Side-chain changes in a minibinder for a bacterial DUF427 domain-containing protein

Target sequence: MKAVLKDIVLAESDHTEVVEKNQYFPREDVKVEYLKKSDKQYTCPWKGEATYYHIDTGDEHMDNGAWSYEDPKEKAKNIAGHVCFEKKLVME

Starting binder sequence: GEEDDERFEEKRQLFHDRIMYAEQRGNEEMADRLIDAYMENADSDKSVQEMMEIYEAIIEAVENQ

Folding the sequences together gives this model.
Amino acid sequence: MKAVLKDIVLAESDHTEVVEKNQYFPREDVKVEYLKKSDKQYTCPWKGEATYYHIDTGDEHMDNGAWSYEDPKEKAKNIAGHVCFEKKLVME
Amino acid sequence: GEEDDERFEEKRQLFHDRIMYAEQRGNEEMADRLIDAYMENADSDKSVQEMMEIYEAIIEAVENQ
């Protein structure tokens, strides 16, 4: 599974967690240098508070193109610290 | 396609709204039952269409008992 923006690989993993049809990448498989914290706020009723990121590769930019649950609620602990991307960026 | 992605997101948001509504009314048992029913029926090999039907079926089954 990969996350790609304009030919730049943001993440690649064989060990993603799938939650609500979204691919959650283990943090160690993500190029976090391309992620800049956003001030966007969202709280999922059962996953908890989401942290959003802008994606910036130098040449390309996408506002709020990625998110993570750094301290999720109990039923979502399997994705703690994992990074998810906008679906259009994700491919096999 | 893109139309299916929008419909999926709409169904997912409706499901989240029902959990929040139950919590706001102090009905944590119903909120937990909605979430547990999702966890029991959701699977990575389900299609987008199957998942939309699952969201709808859970709301119907849990809230109309």

None of these binders has been made or tested, so every structure and binding outcome here is a computed prediction.

The first design makes the changes D36E, Y38K and V48Y to the starting binder, and the predicted outcome is a decline in binding. Originally, D36 forms a salt bridge with target K75, Y38 lies against target E20 and W46 and hydrogen-bonds to the E20 backbone, and V48 grazes target K21. The variant has no reliable placement, so the lost aromatic ring is only a suspect. The starting binder remains the current lead.

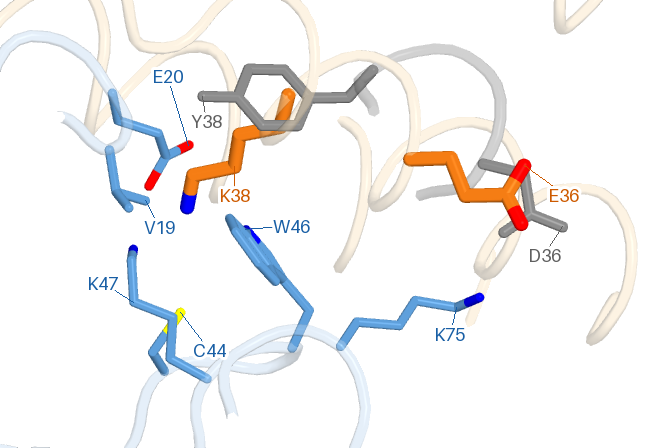
Y38K and D36E laid onto the earlier pose near target E20, W46 and K75, with old side chains gray, new ones orange and target residues blue. Only one of the repeated predictions is pictured each time, with dashes for its possible hydrogen bonds; the text follows the consensus of the predictions, so the two can differ.

Combining F8R, H16F and I35L is predicted to be unfavorable for binding. In the current lead, F8 rests on target E20 and K21, H16 hydrogen-bonds to target E20 and touches P45, and I35 meets target W46 and K75. Phenylalanine cannot supply the histidine's hydrogen bond, but the new pose is too uncertain to assign blame.

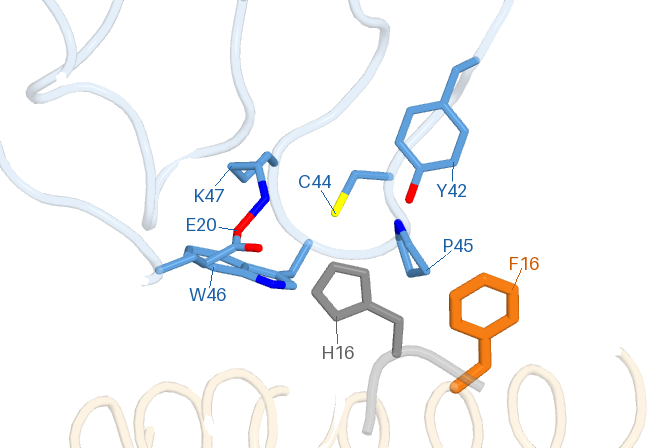
H16F near target E20, P45 and W46.

The R12N, Q13N and Y38V variant is expected to bind worse. It removes the arginine that forms a salt bridge with target E20 and the tyrosine that covers target E20 and W46, while Q13 only brushes target Y42. The shorter replacements may leave that surface poorly covered, though no dependable pose shows it.

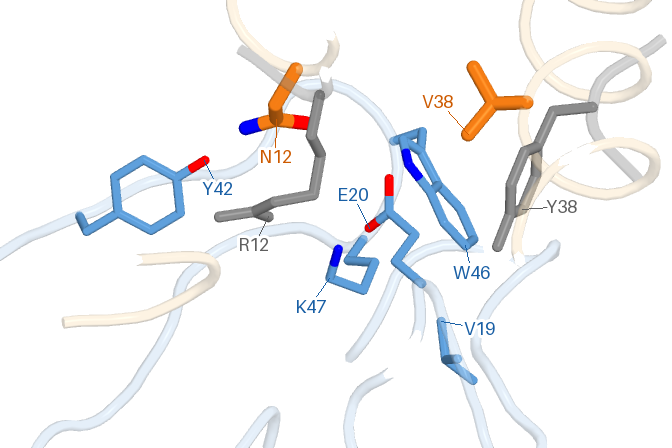
Y38V and R12N near target E20, W46 and K47.

Modelled with the target, the H16Q variant seems no different as a binder. This helix 1 position gives up target E20 and P45 for a faint contact with Y42, and the binder shifts. Binder Y38 loses its backbone hydrogen bond to target E20 and its contact with W46, while binder F15, E23 and D32 pick up target W46, K73 and K75, respectively. Gains and losses may cancel, and the change is not kept.

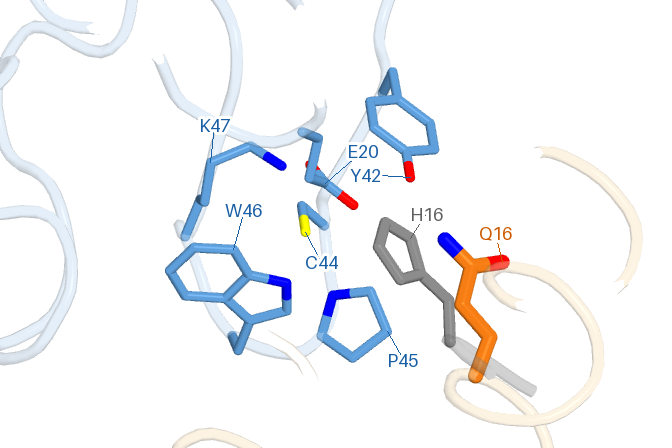
H16Q near target E20, Y42 and P45.

With D36F and Y38R, predicted affinity falls below that of the current lead. Helix 2 loses both the acid that pairs with target K75 and the ring beside target W46. Either loss could matter, but the variant cannot be placed with confidence.

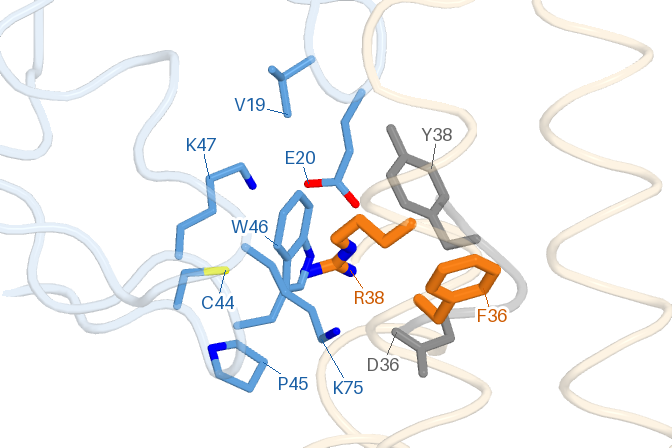
Y38R and D36F laid onto the earlier pose near target E20, W46 and K75.

A single change, I35V, is made in helix 2, and the outcome is a large improvement in predicted binding. Valine touches target W46 and K75 just as isoleucine does. Elsewhere, binder I19 now reaches target W46, and binder E23 forms a salt bridge with target K73. Trimming one carbon may let helix 1 settle more closely against the target. This becomes the current lead.

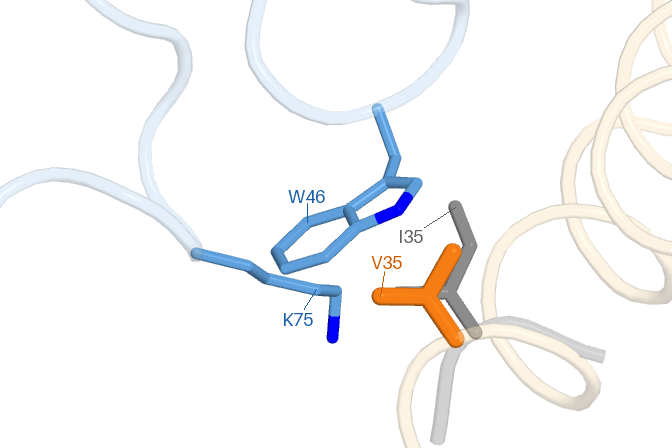
I35V beside target W46 and K75.

E23Q together with S44A is favorable for predicted binding. In helix 1, Q23 trades the salt bridge with target K73 for a hydrogen bond to the backbone of target P45, plausibly because an amide can donate a hydrogen where a carboxylate cannot. In the binder's loop, A44 keeps serine's contact with target V18 and offers it a less polar partner. Either could be responsible, and both are carried forward.

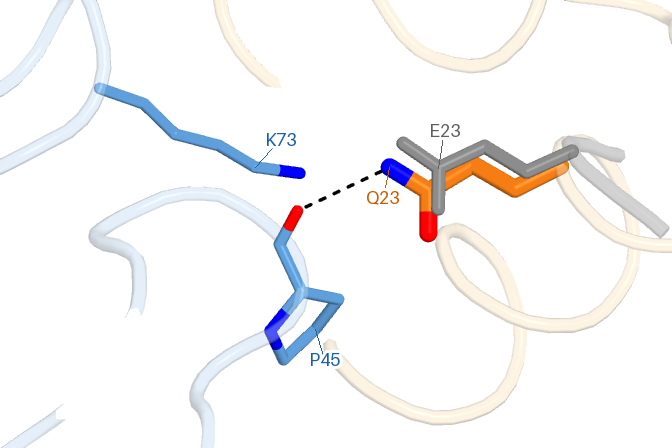
E23Q near target P45 and K73.

The R12M, S47Y and V48W variant is predicted to bind far worse. M12 still lies against target E20 but brings no positive charge to it. Neither new aromatic finds a steady partner, whereas S47 and V48 graze target K21. Binder A44 also leaves target V18, and H16 no longer packs against target E20. Binder Y38 moves its hydrogen bond from that glutamate's backbone to its side chain, and M39 gains target W46, apparently without making up the difference.

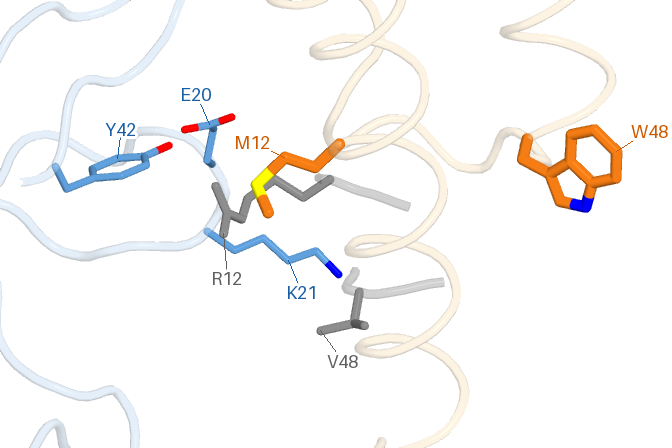
R12M and V48W near target E20, K21 and Y42.

In the modelled complex, H16N with I19E seems a much weaker binder. In the current lead, H16 engages target E20 and P45, and I19 covers target P45 and W46. No trustworthy pose emerges, but putting a carboxylate against those nonpolar rings would probably be costly.

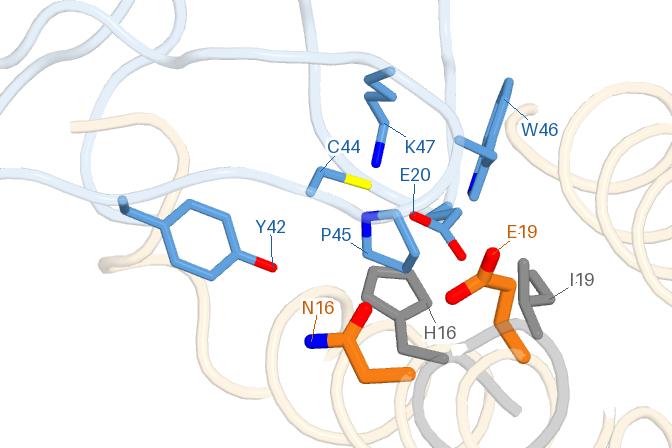
H16N and I19E laid onto the earlier pose near target E20, P45 and W46.

With R12K, M20A and M39L, computed affinity rises above that of the current lead. K12 keeps a positive side chain against target E20, and A20 retains only a trace of methionine's contact with target P45. In helix 2, L39 touches target W46 as well as K75, where the current lead's M39 reaches only K75. The branched leucine may fit the tryptophan better. All three changes are kept.

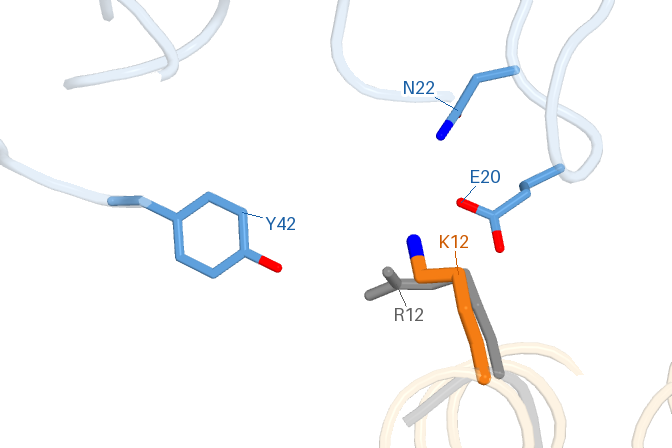
R12K near target E20, N22 and Y42.

The next design makes the changes I19V, L34M and Y38F, and predicted binding improves. V19 holds target P45 but lets go of W46, and binder position 34 has no steady target contact before or after. F38 stays against target E20 while losing the backbone hydrogen bond and the contact with target W46. Binder A20 and Q23 now settle onto target P45, though H16 packs less against target E20. These mixed shifts do not clearly explain the gain, but the tyrosine hydroxyl looks dispensable here. This is the new current lead.

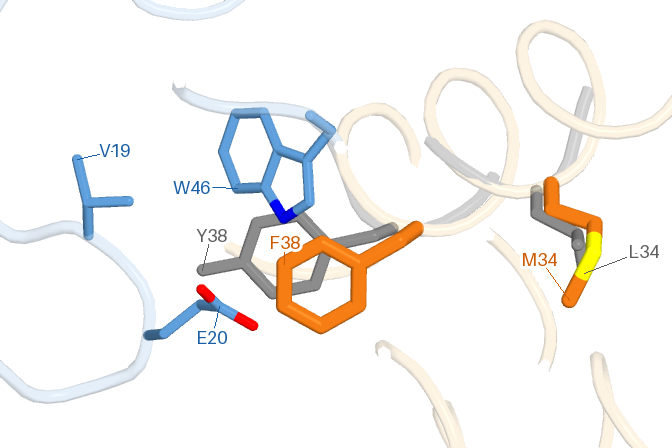
Y38F and L34M with target V19, E20 and W46.

The combination of F8R, A44Q and K46Y is strongly unfavorable for predicted binding. Beforehand, F8 lies across target E20 and K21, A44 touches target V18, and the backbone of K46 hydrogen-bonds to target K21. An arginine beside that target lysine could be repelled, but without a reliable pose this is a guess.

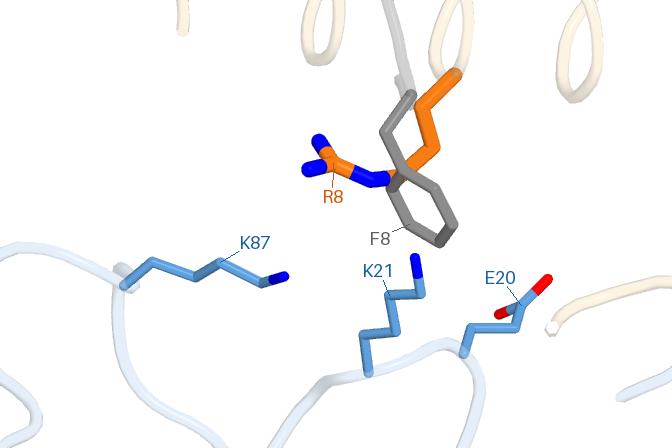
F8R near target E20, K21 and K87.

The Y21L, N41H and E60N variant is expected to bind about as well as the current lead. These positions, one on each binder helix, make no lasting contact with the target in either version, which probably explains the tolerance. The changes are not adopted.

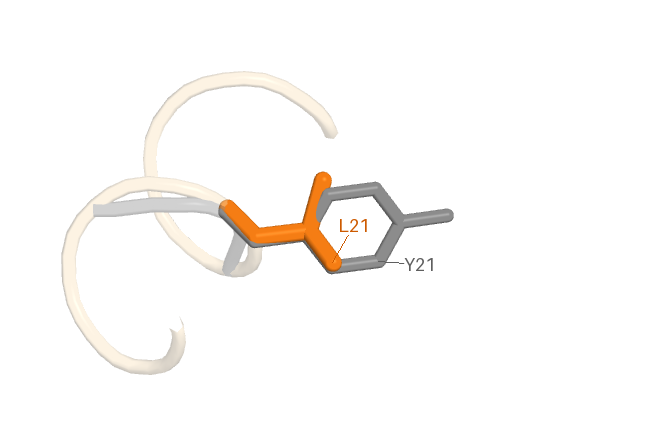
Y21L, with no target residue close enough to be drawn.

Modelled in complex, the L39M, K46R and M51E variant seems a weaker binder. M39 only skims target W46 and K75, where leucine sits against both, supporting the earlier reading of this position. R46 preserves the backbone hydrogen bond to target K21. E51, in helix 3, still touches that lysine but gains no salt bridge. Looser packing at binder position 39 is a plausible cause, though it is not isolated.

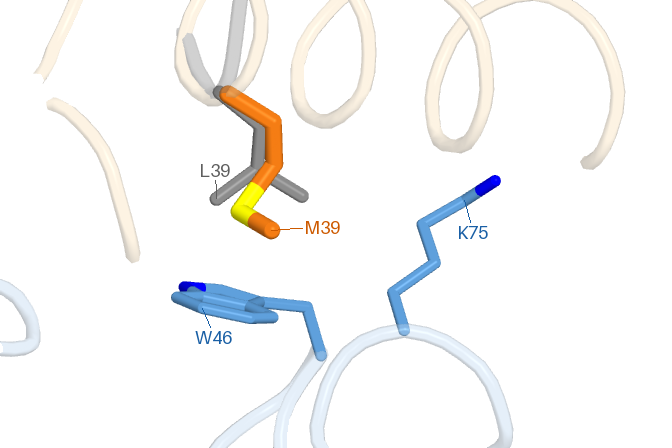
L39M beside target W46 and K75.

With F8N, V19M and D32E, predicted affinity drops far below that of the current lead. All three alter interface residues: F8 on target E20 and K21, V19 on target P45, and D32 on target K75. The variant's placement is uncertain, so its contacts cannot explain the drop, although every design that replaces F8 fares worse.

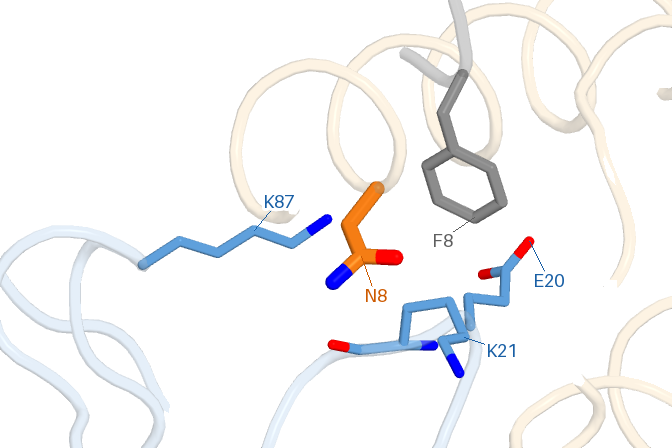
F8N laid onto the earlier pose near target E20, K21 and K87.

V48N is made on its own, and the outcome is essentially no change in predicted binding. Both side chains merely brush target K21 from helix 3, so polarity seems to matter little here. The current lead stands.

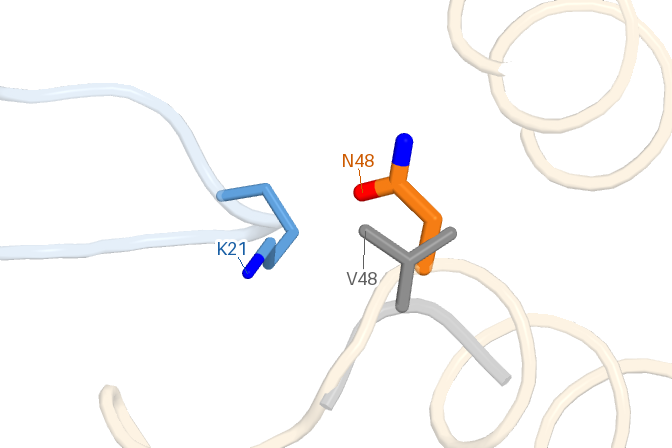
V48N near target K21.

V48N paired with E53F is neutral for predicted binding. N48 again grazes target K21, and binder position 53, also in helix 3, has no steady target partner as either glutamate or phenylalanine. Neither change is kept.

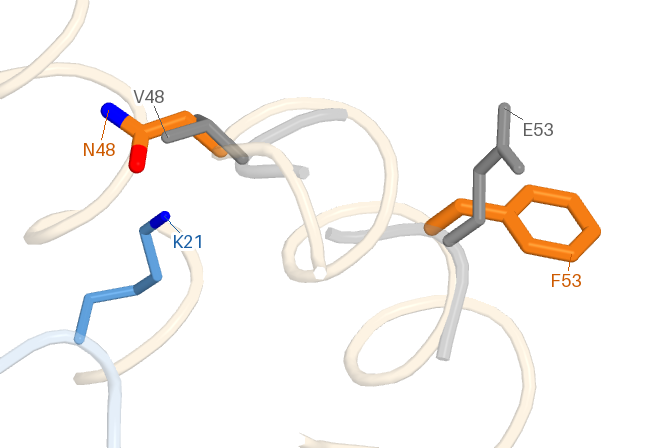
V48N and E53F with target K21.

The best design overall carries R12K, I19V, M20A, E23Q, L34M, I35V, Y38F, M39L and S44A. It has a confidently modelled interface and is predicted to bind far better than the starting binder.

Its sequence: GEEDDERFEEKKQLFHDRVAYAQQRGNEEMADRMVDAFLENADADKSVQEMMEIYEAIIEAVENQ

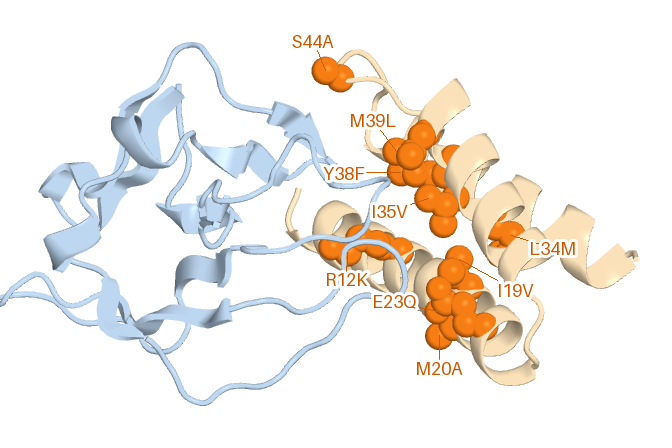
The final complex, with the target pale blue, the binder pale orange and side chains that differ from the start as orange spheres.

Against target P45, W46 and K75, the predictions favor compact nonpolar side chains. Binder V35 has the clearest support, since it is tested alone, while L39, V19 and A20 come from grouped changes. Polar residues complete this patch, with binder Q23 hydrogen-bonding to the backbone of target P45 and binder D36 pairing with target K75.

Around target E20 and K21, the predictions favor aromatic rings at binder positions 8 and 38, a positive side chain at 12, and hydrogen bonds to E20 from binder H16 and Y55. Binder M51 and the K46 backbone hold target K21, the small A44 meets target V18, and E9 pairs with target K87, though neither E9 nor Y55 is ever varied. Changes away from the interface show no benefit by themselves. Judging from combined changes, the things to avoid in the binder are replacing F8, losing the ring at 38 or the charge at 12, and putting an acid at 19.